Edits to a nanobody designed against UPF0637 protein LSEI_1198

The target was UPF0637 protein LSEI_1198 from Lacticaseibacillus paracasei.

Target sequence: MVLFTLEDFAVFKATTLATRMHLIREQLDPKFAEAATVIVPLLQTDQQQAIYSHIAKHQRRYRNPPPNTWVAFSTSSRGYKMVPHLALGFWDDRLFLWLSVLRESKPASRVLTGITAMATTLPGKWQVAGEHTDKAMLPLTSANLATVGARFQTIKKAEFLLGKVYLADDPIWADPVRLWQDIQQRVVALKPMFDQLVQNV

Starting nanobody, numbered sequentially along the chain: QLQLVESGGGLVQAGGSMRLSCAASGSISGYIMGWHRQAPGKQRELVAAIGRGEELYDDSVKGRFTISRDNTKNTVYLQMNSLKVEDTAVYYCARKGPIFVFGKAYWGQGTQVTVSS

Predicted starting complex, target first:
């Protein structure tokens, strides 16, 4: 059982690259690896293509400690940024679960056919965003989905993110077991859209 | 050292109402506040939690219990309506977060709630 807790945010207290990377590798990356053992099978259900997990390695950082870290899930064994993917990760103030189409994947993944209709049927509270390197997000509503989706389809560098963000002051952090269950339920809820995005490539 | 003191428990008939209070000796602003309960022979379980403006309820109490907070009085409340015998437990107030305290939780000593049929 993977338990993400408020203590996990402590890695971001480290102000140097070496110390933060040490803490990420010791505290977060093992949890991401364990989460992947559950999430990969959930994404592979009813799918012919293998799902690969990719833990962020931050190999090209020489000075500045990373402001976030994550595990991504995609159909490509070579990476995730150029294809639709799911990402589970941390900033210093939130845990996020994003179904993502980044600018690097847009030559092949520009179309959101079927995604808007599926997203409007999701139960509970969700968020949308247009830029994976920015904390800005909007609640999932028909109007916000239409705005983010239209911008994604018309602006070359715009991205499409749909998912759930657990801010550090979210009451769900009072129950890490419930948090992990909610993450799994949301992965299952996102799977039809993940599959559709993969088909649209 | 932060202290949390629960009050308002006691005996109530099934179908009745009761309001619990939790007074904190320090600020609760910016923290996650929660009510947990422990019945005899069972593990402590989450009943309700409140963050900045969002609330979470266990399914067994949703629609019957309401958590609220008054940050100016450093007090958290649990309004319990339509009480059932199964709600009999010691109720604990807790403060969790923020992220820079390594998620340390502070607990009160508890208040007994007994629901008779």
């Amino acid at each position: 059982m993977v338990l993400f807790t408020l203590e996990d945010f402590a890695v971001f207290k480290a102000t140097t690259l070496a110390t933060r990377m040490h803490l990420i590798r010791e505290q977060l990356d093992p949890k991401f690896a364990e989460a992947a053992t559950v999430i990969v099978p959930l994404l592979q259900t009813d799918q012919q293509q293998a799902i690969y997990s990719h833990i962020a390695k931050h190999q090209r950082r020489y000075r500045n400690p990373p402001p976030n870290t994550w595990v991504a899930f995609s159909t490509s064994s070579r990476g995730y940024k150029m294809v639709p993917h799911l990402a589970l990760g941390f900033w210093d103030d939130r845990l996020f679960l994003w179904l993502s189409v980044l600018r690097e994947s847009k030559p092949a993944s520009r179309v959101l056919t079927g995604i808007t209709a599926m997203a409007t049927t999701l139960p509970g509270k969700w968020q949308v965003a247009g830029e994976h390197t920015d904390k800005a997000m909007l609640p999932l509503t028909s109007a916000n989905l239409a705005t983010v989706g239209a911008r994604f389809q018309t602006i070359k560098k715009a991205e499409f993110l749909l998912g759930k963000v657990y801010l550090a002051d979210d009451p769900i952090w009072a129950d890490p077991v419930r948090l992990w269950q909610d993450i799994q339920q949301r992965v299952v809820a996102l799977k039809p859209m993940f599959d559709q995005l993969v088909q649209n490539v | 050292q932060l202290q949390l003191v629960e009050s308002g428990g006691g005996l109530v008939q099934a179908g009745g109402s009761m309001r619990l209070s939790c007074a904190a000796s320090g600020s609760i602003s910016g923290y996650i506040m929660g009510w947990h309960r422990q019945a005899p022979g069972k593990q402590r379980e989450l009943v309700a939690a409140i963050g900045r403006g969002e609330e979470l309820y266990d399914d067994s109490v949703k629609g019957r219990f309401t958590i609220s907070r008054d940050n100016t009085k450093n007090t958290v409340y649990l309004q319990m309506n339509s009480l059932k015998v199964e709600d009999t437990a010691v109720y604990y107030c807790a403060r969790k977060g923020p992220i820079f305290v390594f998620g340390k939780a502070y607990w009160g000593q508890g208040t007994q709630v007994t629901v008779s049929s």

All structures and binding effects described here are computed estimates that only experiments could confirm.

In round 1, the CDR2 edit A49->W left the binder on par with the starting design in terms of predicted binding. Neither version could be placed reliably on the target, so there were no trustworthy contacts by which to compare the small alanine with the bulky tryptophan. The starting design remained the baseline, the best design so far and the one on which the next edits were made.

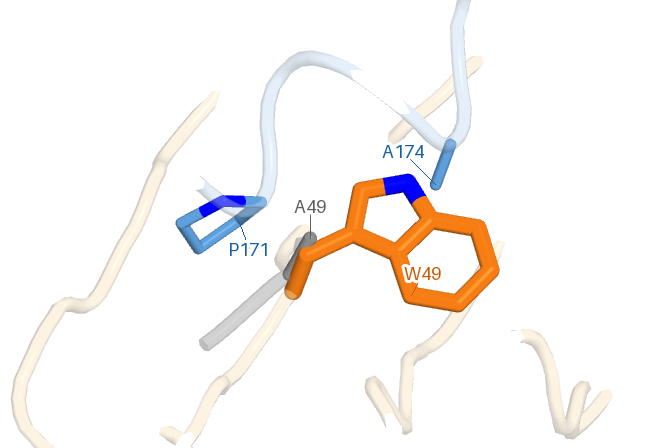
The A49->W edit, with the old side chain in gray, the new one in orange, and target residues P171 and A174 in blue. Dashes in these pictures mark polar contacts in a single prediction; the text goes by what most predictions agree on, which may be fewer bonds.

For the round 2 variant, A49->L/G97->I/F100->R, predicted binding remained as poor as before. These edits added aliphatic bulk in CDR2 and CDR3 and exchanged a CDR3 aromatic ring for a positive charge. No well-defined complex emerged, and none of the edits was kept.

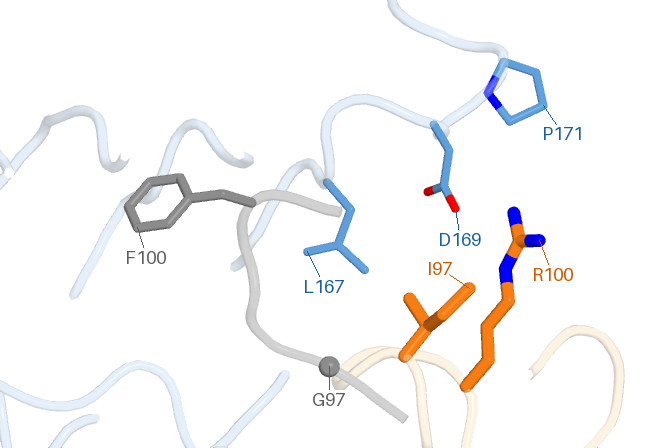
The G97->I and F100->R edits, with the old binder laid onto the new pose and target residues L167, D169 and P171 drawn.

In round 3, predicted affinity after A49->K stood level with that of the baseline. A long, charged side chain at this CDR2 position did no more than tryptophan to settle the binder's placement, and alanine stayed.

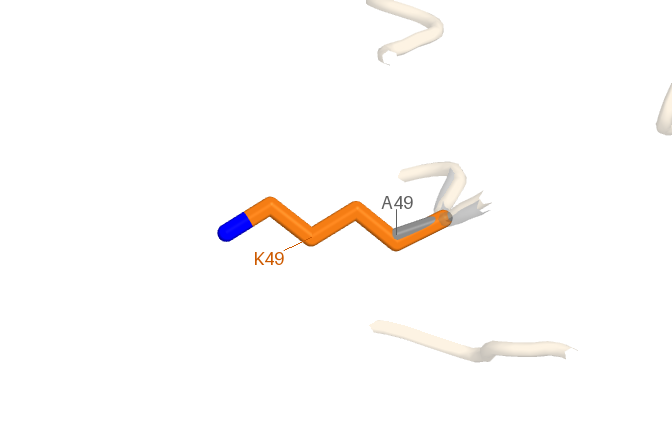
The A49->K edit, with the old binder laid onto the new pose and no target residue near enough to draw.

For I99->V in round 4, the model expected binding to hold at the same poor level. The edit shortened a branched hydrophobic side chain in CDR3 by one carbon. The binding mode was uncertain with either residue, and I99 was retained.

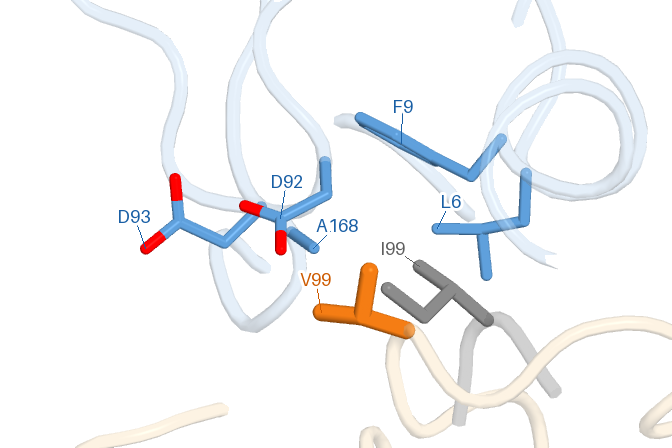
The I99->V edit, shown with target residues L6, F9, D92, D93 and A168.

The R52->S variant of round 5 was a keeper, predicted to bind the target better. The binder now took up a defined position, in which S52 of CDR2 formed a hydrogen bond to D169 in a target loop. A short hydroxyl side chain suits a nearby carboxylate and may have let CDR2 settle against that loop. However, the arginine version offered no reliable structure for comparison, so the contacts did not show why it had fared worse. The variant became the baseline.

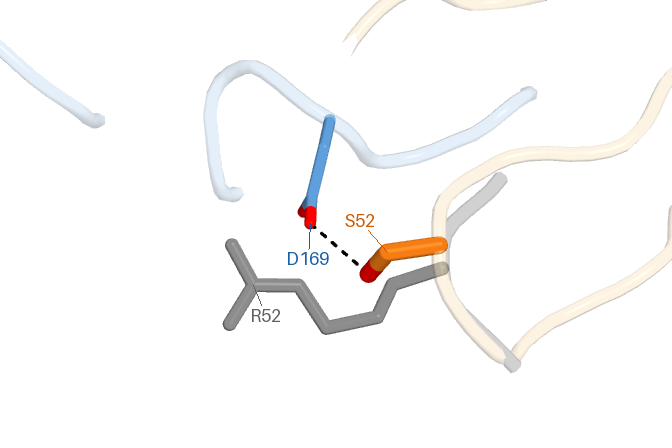
The R52->S edit, shown with target residue D169.

In round 6, A105->I made the binder inferior to the baseline in terms of modelled binding. Binder residue A105, in CDR3, had made no consistent contact with the target, yet with isoleucine there the complex was no longer well defined. The contacts did not explain this, although the larger, branched side chain may have altered the shape of CDR3. The edit was discarded.

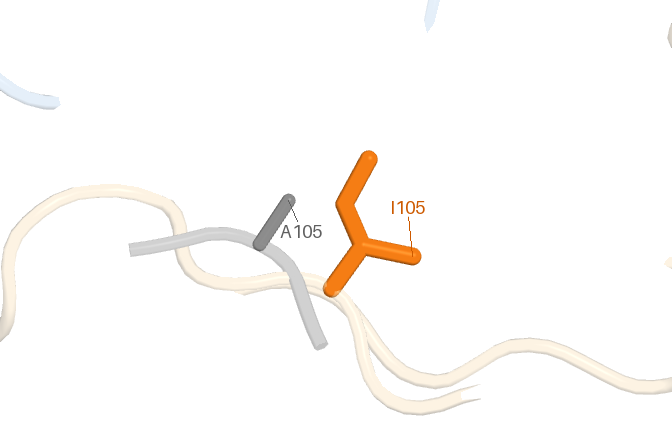
The A105->I edit, with no target residue near enough to draw.

For the L56->Y variant of round 7, predicted binding deteriorated sharply. In the baseline, L56 of CDR2 lay against the target's helical residues P171, I172 and R178, whereas the tyrosine variant had no dependable placement. Leucine suits the nonpolar surfaces of proline, isoleucine and the arginine stem, and a longer, rigid ring with a polar tip probably fitted them poorly. The baseline kept L56.

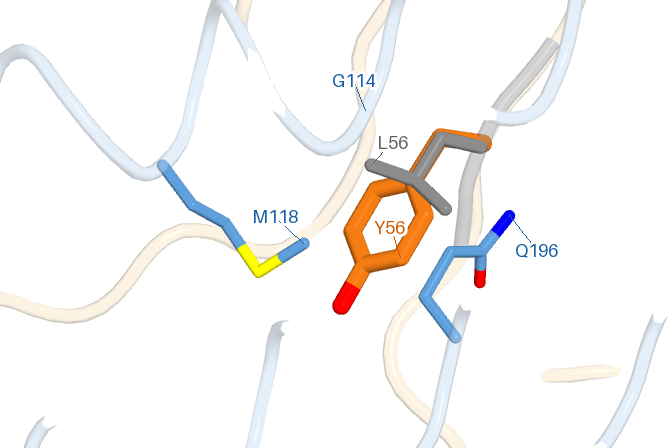
The L56->Y edit, with the old binder laid onto the new pose and target residues G114, M118 and Q196 drawn.

In round 8, computed affinity after I32->Y stood far below that of the baseline. Binder residue I32, in CDR1, had rested against D169 and D170 of the target loop that S52 also engaged. Tyrosine could in principle donate a hydrogen bond to an aspartate, but the model no longer found a convincing arrangement for the two proteins. The ring may have been too large for the space beside the loop, and the edit was dropped.

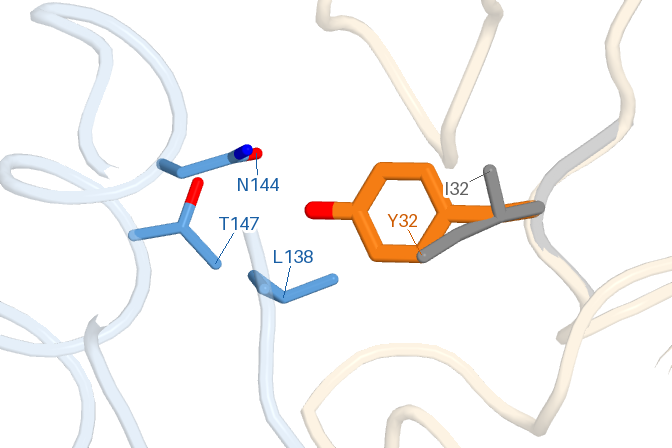
The I32->Y edit, with the old binder laid onto the new pose and target residues L138, N144 and T147 drawn.

For E55->T/K96->Y/F102->P in round 9, the model expected binding to rise substantially. In CDR2, T55 only grazed target P171, as E55 had. In CDR3, K96 had lain against target A174 and formed a hydrogen bond to its backbone, and Y96 kept the packing without the bond. P102 brushed the target's helical residues E7 and A10, whereas F102 had had no stable partner.

These modest contact changes did not readily account for so large a gain. Removing a charge beside the nonpolar A174 may have helped, as may stiffening CDR3 with proline, but no edit could be credited separately. All three entered the baseline.

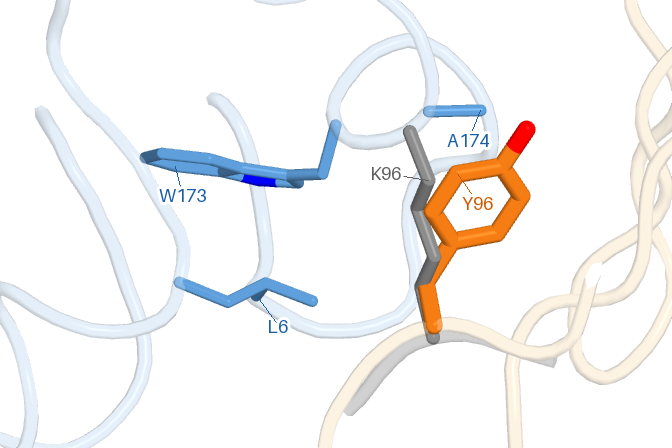
The K96->Y edit, shown with target residues L6, W173 and A174.

The S52->R variant of round 10 brought neither gain nor loss in predicted binding. Restoring the original arginine replaced serine's hydrogen bond to target D169 with a salt bridge to the same residue. Either polar interaction thus appeared to serve in this background. The benefit of serine in round 5 presumably depended on the rest of the sequence at that stage, and did not reflect a general lack of room for arginine. The baseline kept S52.

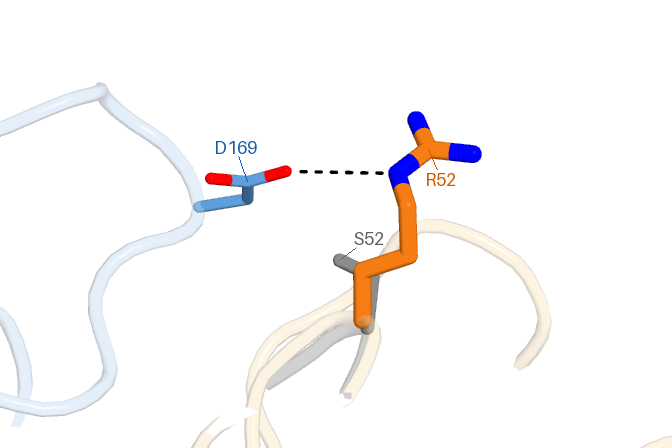
The S52->R edit, shown with target residue D169.

In round 11, S52->W/E54->Y/V101->M made the binder far inferior to the baseline in terms of predicted binding. Beforehand, S52 had bonded to target D169 and E54 had leaned on target P171, while V101 in CDR3 had made no lasting contact. Afterwards the binder could not be positioned with any certainty. Two large aromatic residues plausibly crowded the CDR2 face, although their effects could not be separated from each other or from that of the methionine. None of the edits was carried forward.

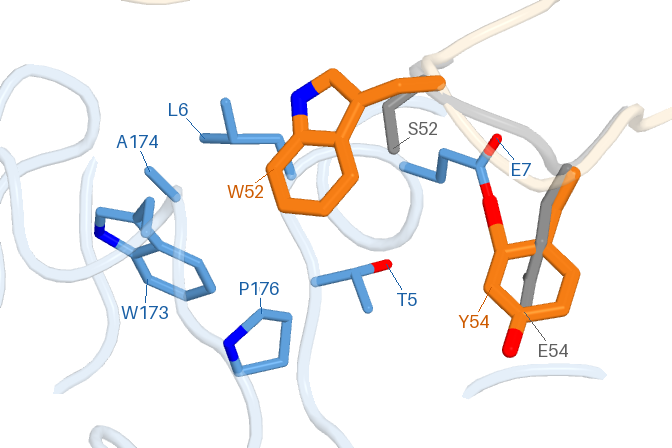
The S52->W and E54->Y edits, with the old binder laid onto the new pose and target residues T5, L6, E7, W173, A174 and P176 drawn.

For the E54->D variant of round 12, modelled binding persisted essentially unchanged. The shorter acid in CDR2 still lay against target P171 and also formed a salt bridge with K125 in a target loop. Elsewhere, binder I99 gained contact with target D93, and binder F100 met target F12 and made a hydrogen bond from its backbone to target K13. Binder I32, however, lost its contact with P171. The changes may have offset one another, or the new salt bridge may have been worth little in competition with water. E54 was retained.

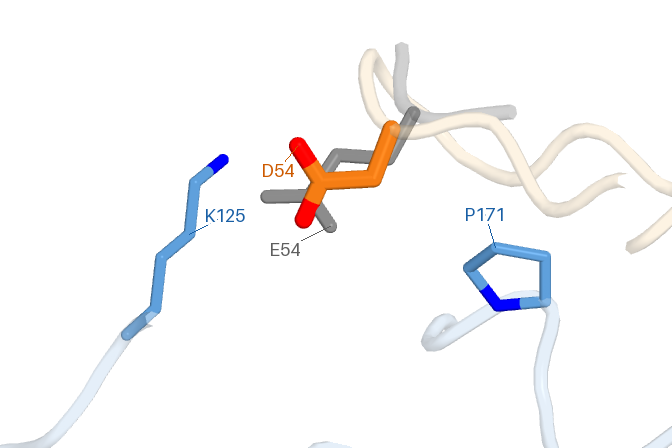
The E54->D edit, shown with target residues K125 and P171.

In round 13, expected affinity after V101->E stood about level with that of the baseline. Neither valine nor glutamate engaged the target consistently, which probably explained why this CDR3 position tolerated a charge. As in the previous round, the backbone of binder F100 gained a hydrogen bond to target K13 while binder I32 lost touch with target P171. The edit was not adopted.

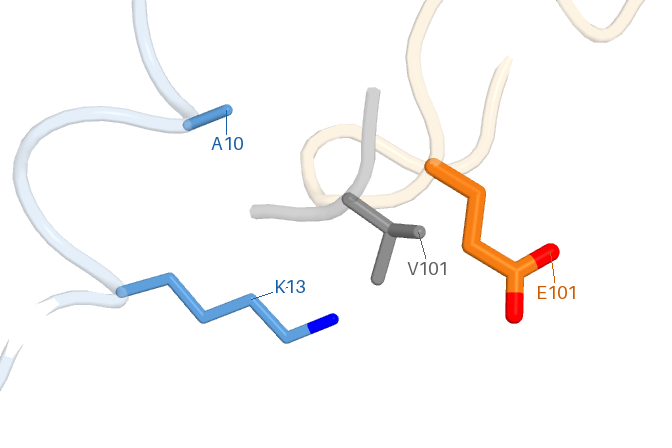
The V101->E edit, shown with target residues A10 and K13.

For Y96->V in round 14, the model expected binding to rise slightly. Valine sat against target A174 as tyrosine had, suggesting that a compact nonpolar side chain was enough at this CDR3 position. Packing against target R178 passed from binder L56 to the framework residue L46, and the F100 backbone gained its hydrogen bond to target K13. The smaller residue may have let the binder seat itself a little better. The K13 bond alone was an unlikely explanation, since it had also appeared in rounds 12 and 13 without a net benefit. The edit was kept.

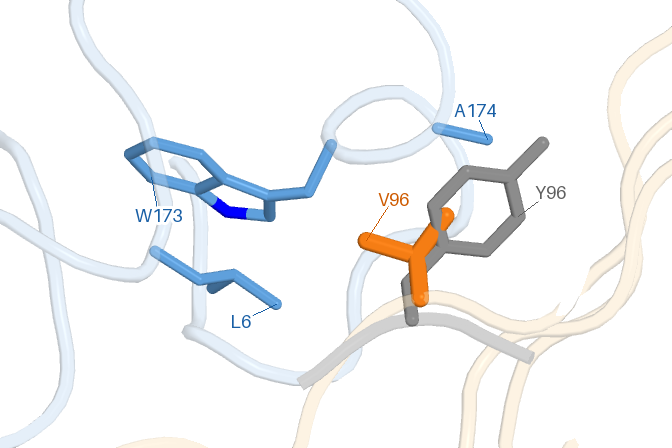
The Y96->V edit, shown with target residues L6, W173 and A174.

The round 14 variant was the best design overall and differed from the start by R52->S/E55->T/K96->V/F102->P. It was predicted to bind far better than the starting nanobody, although its interface was modelled with only moderate confidence.

Final sequence: QLQLVESGGGLVQAGGSMRLSCAASGSISGYIMGWHRQAPGKQRELVAAIGSGETLYDDSVKGRFTISRDNTKNTVYLQMNSLKVEDTAVYYCARVGPIFVPGKAYWGQGTQVTVSS

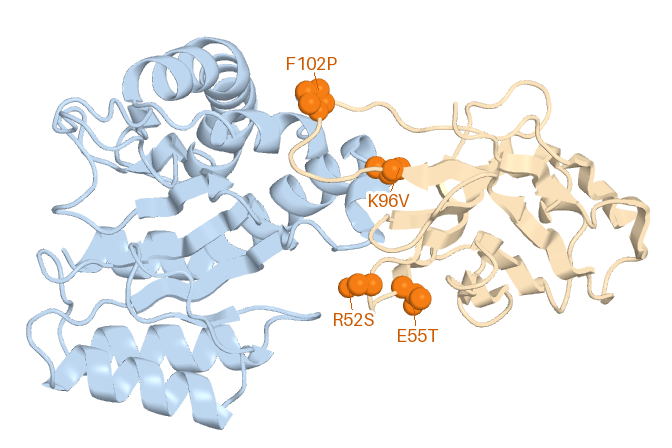
The whole final complex, with the target in pale blue, the binder in pale orange, and the side chains that differ from the start as orange spheres.

Taken together, the predictions favored a binder that covered the target's loop and helix from A168 to R178 with small or medium-sized aliphatic side chains. Binder I32 lay against target D169, P171 and W173, A49 against P171, L56 against P171 and I172, V96 against A174, and L46 against D175 and R178. CDR3 extended the interface, with I99 meeting target L6, F9 and A168, and F100 meeting target K13 and D92 while bonding to K13 through its backbone.

Among the polar positions, the predictions favored a hydrogen-bond donor at binder position 52 for target D169, with serine serving in both backgrounds and arginine matching it only in the later one. Either acid suited position 54 beside target P171. Binder D58 formed a salt bridge with target R178, although, like L46, it was never varied. T55 and P102 were supported only as part of a combined change, and position 101 accepted valine or glutamate.

The main thing to avoid, according to the predictions, was added bulk near the target's D169 to I172 stretch. Tyrosine at binder position 32 or 56 was strongly disfavored, as was the combination that placed aromatic residues at 52 and 54. Isoleucine at 105 was also disfavored, even though the alanine it replaced had no steady role in the interface.